A minibinder against the protease CtpA, mutation by mutation

The starting design is a 65-residue minibinder that lays two helices, and the loop between them, against the carboxy-terminal processing protease CtpA. All structures and effects on binding described here are computed, and none has been tested experimentally.

Target sequence: MHEQLLTSVLSDLNSSSVDITSSAVISTDGLPIAHLLPDSVDADRVGAMSAALLALGNRTTRELACGELEQVIVKGKTGYTLLIQAGGSNVLCLTAKESAKLGLILLDARRAARSIVDITK

Starting binder: MSERERQIRTQFRIHLPYYKEAVRAGADIDELVAAFRRFLERLGGFSDRTIDEAERALRKALEER

Here is the predicted structure of the unmutated complex.
């Protein structure tokens, strides 16, 4: 059972930046495995949204010859939603405030993704 | 209706609107159908026949829009 270890990774990630607002580990096919999401957010819907975004991202990188998909960045007016590949089987999903410095958030997210790979391999 | 049948119906209903939007934006139907099949396999507790039926229903729904 990886859920407790993964939740610890998510907790550490959320604590690393005041700008990170939520996070989840989701299989690439859309199953939430661990999550620290607001009660108002349905983890199953986040999983479904993630699978759809990955499919479109995979299509995009394939058609434009950008290589294997590594991440999806969705910027809204008030914040970000990021999907970061965590090995071949999972993605790290996180949300961040608009004030976030994207480069710093990505650094922390990639560190967390490496931990997720180590836990789930 | 069994609990497992209810579960698959709920998950189908959750995934379909996002998948439809992705297909309208150009996502590959085959990739989405394969992902949903793997999702059900990972979730567990479904027969291959049940998964095959859900897969066919999803493909049909995505192709209609």
């Amino acid at each position: 059972m990886h859920e407790q270890l993964l939740t610890s990774v998510l907790s550490d990630l959320n604590s690393s930046s005041v700008d990170i607002t939520s996070s989840a580990v989701i299989s690439t096919d859309g199953l939430p495995i661990a999550h620290l999401l607001p009660d108002s957010v349905d983890a199953d819907r986040v999983g479904a949204m993630s699978a759809a975004l990955l499919a479109l991202g995979n299509r995009t990188t394939r058609e434009l010859a950008c290589g294997e998909l590594e991440q999806v960045i969705v910027k809204g007016k008030t914040g970000y939603t990021l999907l970061i590949q965590a090995g071949g089987s999972n993605v790290l999903c996180l949300t961040a405030k608009e004030s976030a410095k994207l480069g710093l958030i990505l650094l922390d997210a990639r560190r967390a993704a490496r931990s997720i790979v180590d836990i789930t391999k | 209706m069994s609990e497992r049948e209810r579960q698959i119906r709920t998950q189908f209903r959750i995934h379909l609107p996002y998948y439809k939007e992705a297909v309208r934006a150009g996502a590959d139907i085959d990739e989405l159908v394969a992902a949903f099949r793997r999702f059900l396999e990972r979730l567990g507790g479904f027969s291959d026949r049940t998964i095959d039926e859900a897969e066919r229903a999803l493909r049909k729904a995505l192709e209609e829009r």

The binder's first helix follows an alanine-rich helix of the target, with His15, Tyr18, Tyr19 and Ala22 covering target Ala48, Met49, Ala51 and Ala52. At one end, binder Gln11 and Ile14 meet target Asp44. At the other, the binder's loop and Glu31 meet target Asn58, Arg59 and Arg62. The second helix brings Ala35, Arg38, Phe39 and Arg42 to a target loop made of Asp29, Gly30 and Leu31. Each step modifies the baseline, the best design up to that point.

The binder carrying H15I+Y18F+E31Q is predicted to bind far more weakly than the starting design. Binder His15 and Tyr18 normally lie over target Ala48, and Glu31 forms a salt bridge to target Arg62 that a neutral glutamine cannot make. The variant has no reliable placement on the target, and the loss cannot be assigned to any one mutation.

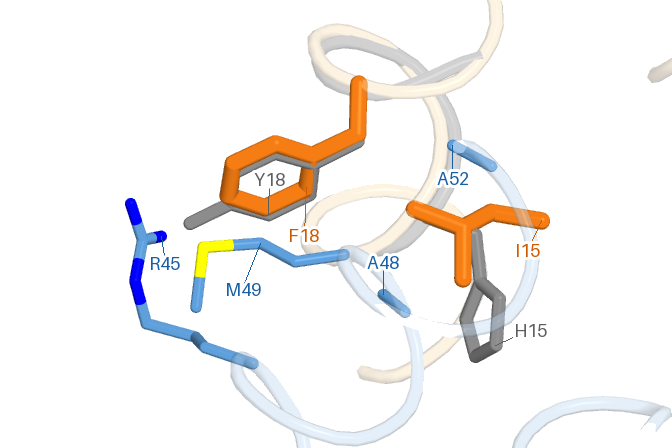
Y18F and H15I near target Arg45, Ala48, Met49 and Ala52, with old side chains in gray, new ones in orange and target residues in blue. These views use one predicted model apiece and draw its polar contacts as dashes; the text follows the consensus of the predictions, so the two can differ.

For predicted binding, R42K is beneficial. On the binder's second helix, lysine keeps the salt bridge to target Asp29 but gives up arginine's contacts with target Ser27 and Leu31. Binder Arg38 gains its own bridge to Asp29, while binder Tyr19, Ala35 and Phe39 lose some contact. Better charge pairing around the aspartate may outweigh those losses. This variant becomes the baseline.

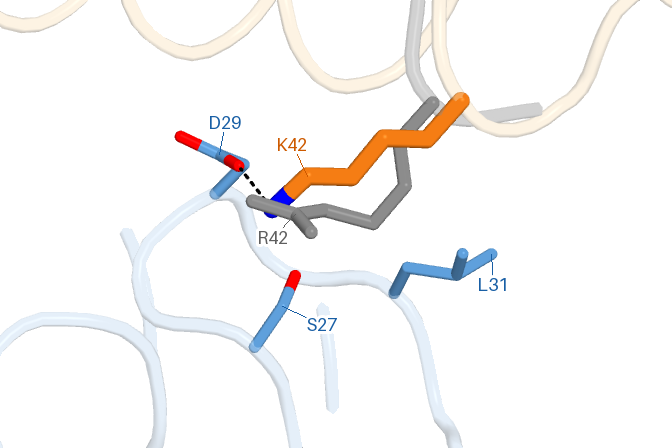
R42K beside target Ser27, Asp29 and Leu31.

With E31N in place, the binder is expected to underperform the baseline. Binder Glu31 rests against target Ala55, hydrogen-bonds to Asn58 and pairs with Arg62. The shorter, uncharged asparagine only grazes Arg62, and binder Tyr19 slips off target Ala51. Reach and negative charge probably both matter, and the glutamate stays.

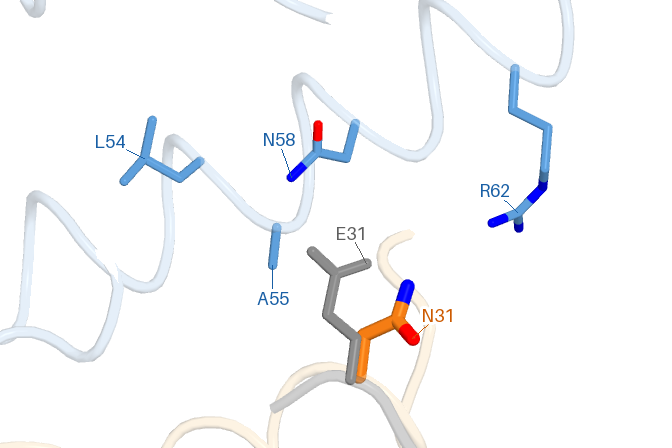
E31N with target Leu54, Ala55, Asn58 and Arg62.

The K42F variant falls far below the baseline in modeled binding. It replaces the lysine paired with target Asp29 by an aromatic ring, and no trustworthy complex emerges. A rigid, nonpolar group may be hard to accommodate beside that carboxylate.

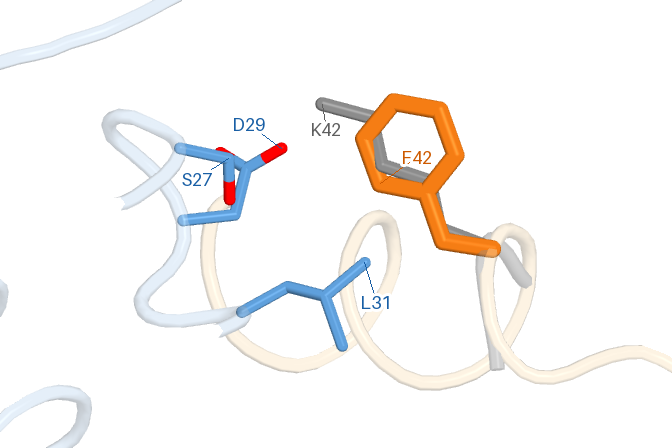
K42F beside target Ser27, Asp29 and Leu31.

The computed effect of I14R+H15I is very harmful. In the baseline, binder Ile14 leans on target Asp44 and Arg45, and binder His15 on target Ala48, but the variant's position is too uncertain to read contacts from. Arginine could be repelled by Arg45, or the beta-branched isoleucine could fit badly at position 15. This step does not separate the two.

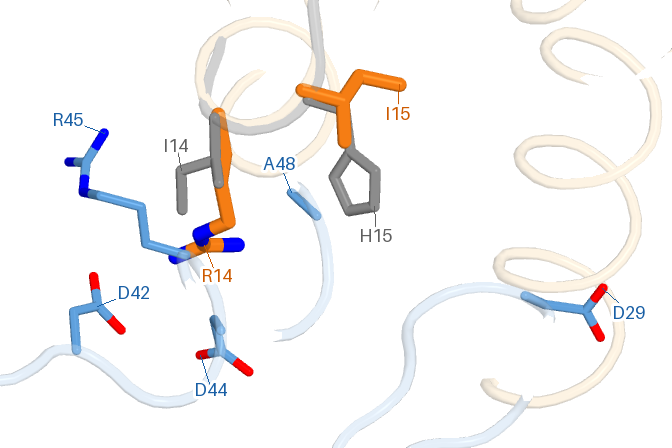
I14R and H15I among target Asp29, Asp42, Asp44, Arg45 and Ala48.

With A25G, the binder is predicted to match the baseline. Removing this methyl group at the end of the first helix leaves only a faint contact with target Leu56, while binder Tyr18 picks up target Arg45. The methyl seems dispensable, but the baseline does not change.

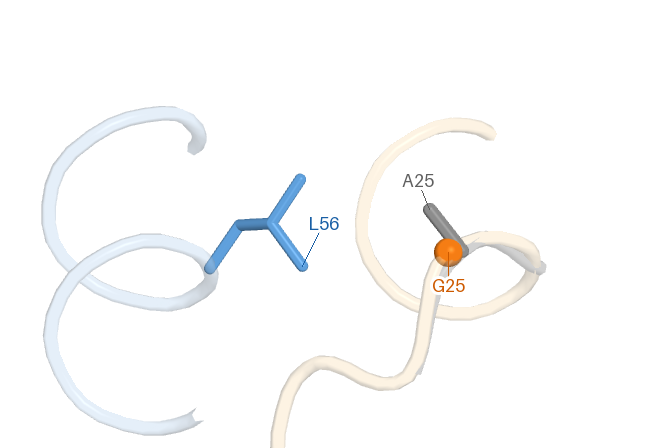
A25G next to target Leu56.

The binder bearing H15I+D28Y is expected to do far worse than the baseline. Asp28, in the binder's loop, has only marginal contact with target Arg62 to lose, and the variant cannot be placed with confidence. H15I is now common to three large losses, which casts suspicion on isoleucine over target Ala48, although it has been accompanied by other mutations each time.

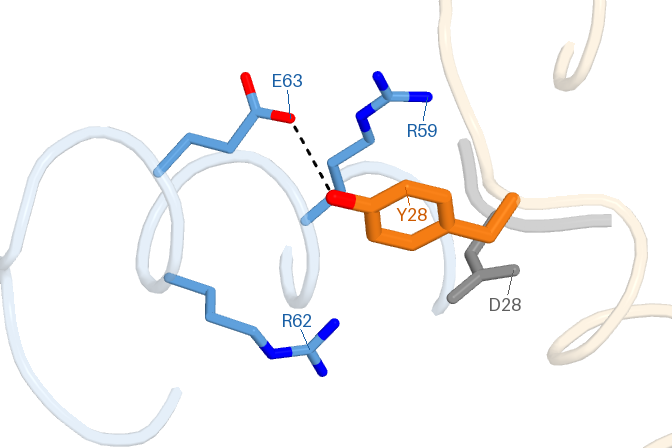
D28Y near target Arg59, Arg62 and Glu63.

For modeled binding, T10R+A25G is a gain. Binder Thr10 makes no lasting contact, whereas arginine reaches from the first helix to form salt bridges with target Asp42 and Asp44. Binder Gly25 again just brushes target Leu56, and binder Tyr19 loses its hold on target Ala51. Since A25G alone is neutral, the new charge pairing is the likely cause. Both mutations enter the baseline.

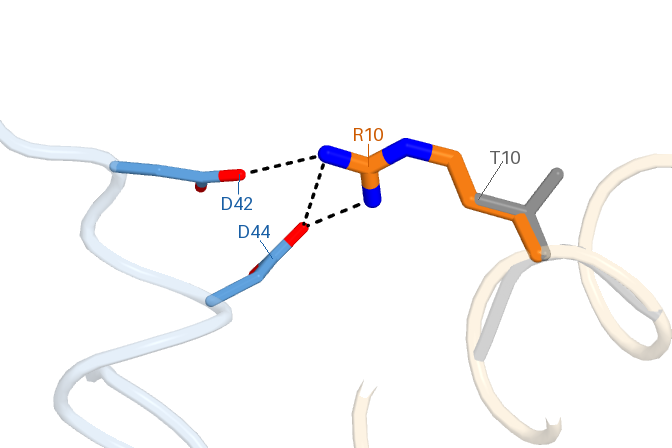
T10R with target Asp42 and Asp44.

With R10F in place, predicted binding is weaker than the baseline's. The ring still lies against target Asp44, but the bridges to Asp42 and Asp44 are gone, as is binder Ile14's contact with Asp44. This acidic patch appears to reward positive charge more than bulk, and Arg10 is retained.

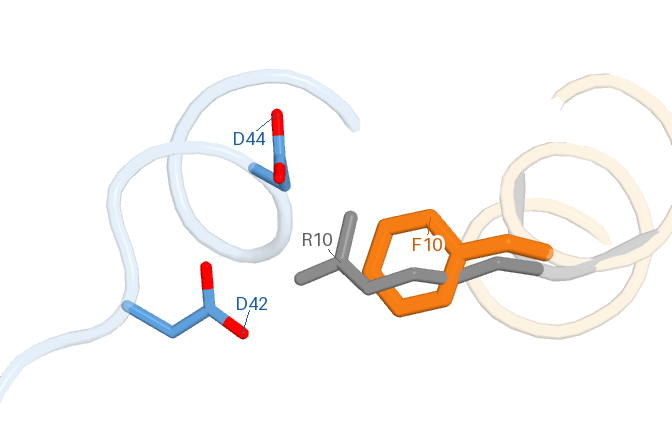
R10F with target Asp42 and Asp44.

The variant carrying Y19H+K42R is computed to underperform the baseline. Histidine at binder position 19, like the tyrosine, only skims target Ala48, Ala51 and Ala52. Binder Arg42 recovers target Ser27 and Leu31 and keeps the bridge to Asp29. These contacts do not explain the loss, though it agrees with the earlier preference for lysine.

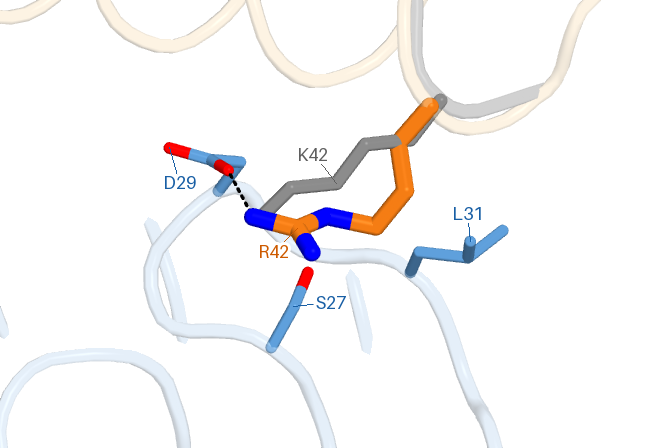
K42R beside target Ser27, Asp29 and Leu31.

The predicted effect of Y19N+F39Y is a large loss. Binder Asn19 retains just a trace of contact with target Ala52, while binder Tyr39 covers target Asp29, Gly30 and Leu31 as phenylalanine does. So small a change in contacts leaves the result unexplained. Losing the ring at 19 or burying a hydroxyl at 39 could each be costly.

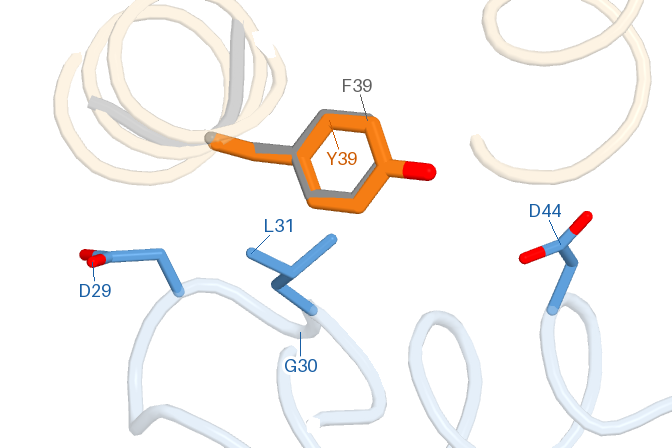
F39Y with target Asp29, Gly30, Leu31 and Asp44.

With H15F+Y19F+A35K, the binder is expected to outbind the baseline. Binder Phe15 keeps target Ala48 and extends to Gly30, and binder Phe19 settles onto target Ala51 and Ala52, which the tyrosine hardly reaches. Where binder Ala35 only grazes target Asp29, lysine lies along Asp29 and Ala55 and hydrogen-bonds to the backbone of target Thr28. Binder Glu31 also regains target Ala55. Alanine and glycine make a shallow, largely nonpolar surface that plausibly suits phenyl rings better than polar ones, though the gain belongs to the mutations as a set. All three are carried forward.

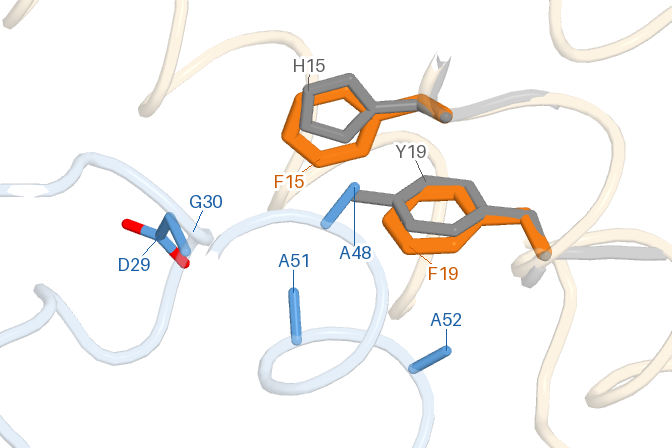
Y19F and H15F with target Asp29, Gly30, Ala48, Ala51 and Ala52.

The binder carrying E64A matches the baseline in predicted binding. Neither side chain at this position near the binder's C terminus engages the target steadily, so the result is unsurprising. The mutation is not kept.

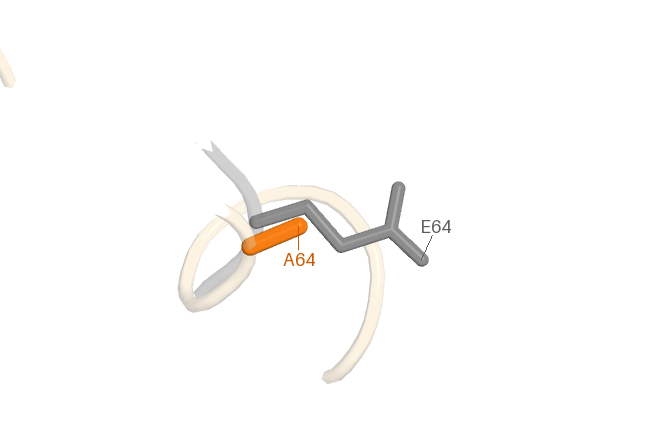
E64A, with no target residue close enough to be drawn.

For computed binding, R9E+L43R is inconsequential. Binder position 9 stays out of the interface with either charge. Binder Arg43 makes fuller contact with target Leu31 than leucine does, but neighboring Lys42 loses its bridge to target Asp29. The changes may cancel, or that bridge may matter little with binder Lys35 and Arg38 nearby. The baseline stands.

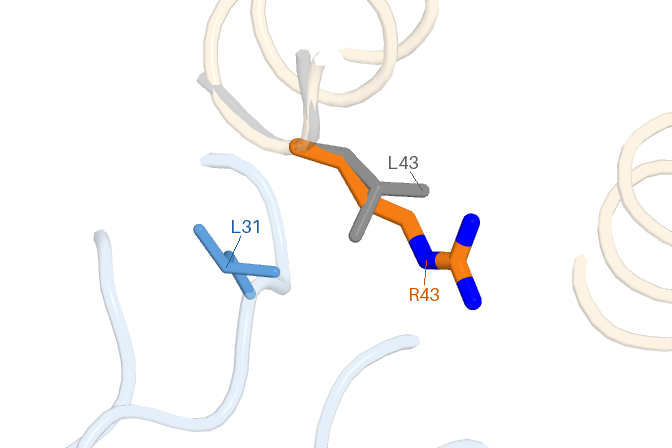
L43R next to target Leu31.

With R10F+I14V+L32F in place, the binder is predicted to fall far short of the baseline. The mutations remove the charge facing target Asp42 and Asp44, shorten the side chain against Asp44 and Arg45, and enlarge the one over target Ala55. No dependable binding geometry results. R10F is already harmful alone and probably contributes, but the shares of the others are unknown.

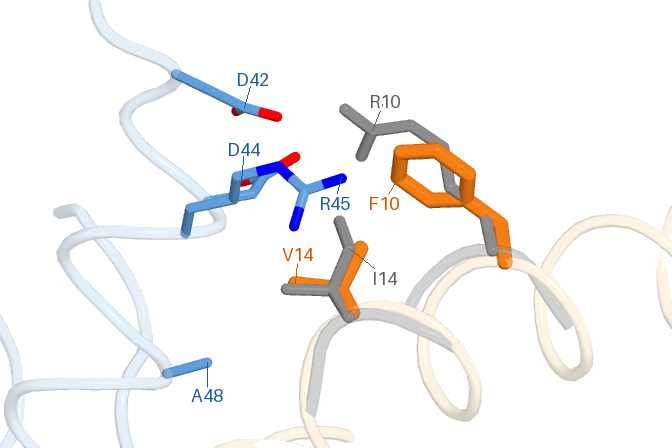
R10F and I14V, with the variant laid onto the earlier design's pose, near target Asp42, Asp44, Arg45 and Ala48.

The Y18F variant is modeled to bind about as well as the baseline. The ring still covers target Ala48 and Met49 and now also meets Arg45, while binder Arg10 adds packing against target Asp44. The hydroxyl seems unimportant and the added contacts bring no clear benefit, so Tyr18 stays.

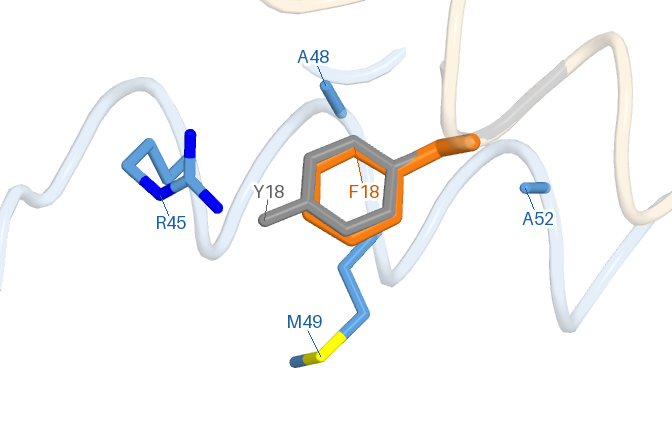
Y18F with target Arg45, Ala48, Met49 and Ala52.

The best design overall carries T10R+H15F+Y19F+A25G+A35K+R42K. It is predicted to bind far better than the starting design, through a confidently modeled interface.

Final binder: MSERERQIRRQFRIFLPYFKEAVRGGADIDELVAKFRRFLEKLGGFSDRTIDEAERALRKALEER

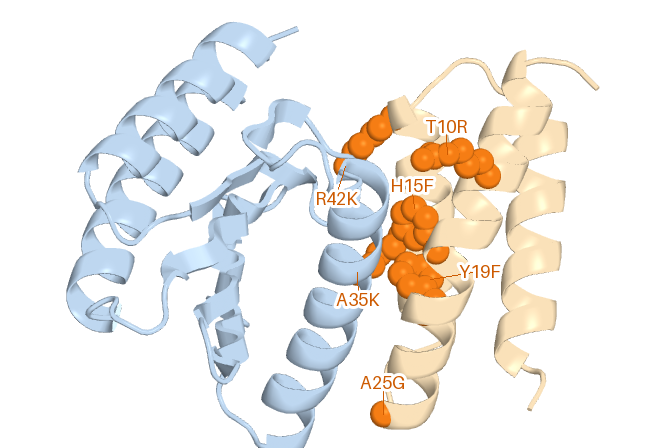
The whole final complex, with the target in pale blue, the binder in pale orange and side chains that differ from the start as orange spheres.

Against this target, the predictions favor a nonpolar center flanked by complementary charges. In the center, binder Phe15, Phe19 and either tyrosine or phenylalanine at 18 cover target Ala48, Met49, Ala51 and Ala52, supported by binder Ile14, Ala22 and Leu32, while binder Phe39 covers the target loop at Gly30 and Leu31. The acidic sites favor positive partners: binder Arg10 for target Asp42 and Asp44, and binder Lys35, Arg38 and Lys42 around target Asp29, with lysine preferred to arginine at 42. Target Asn58 and Arg62 favor a long acidic side chain, binder Glu31. The evidence is most direct at binder positions 10, 31 and 42, since Phe15, Phe19 and Lys35 arrive only together.

The predictions argue against phenylalanine at binder positions 10 or 42 and asparagine at 31. Less certainly, because these appear only in combinations, they also disfavor isoleucine at 15 and smaller polar residues at 19. The substitutions tried at binder positions 9, 25, 43 and 64 make little predicted difference.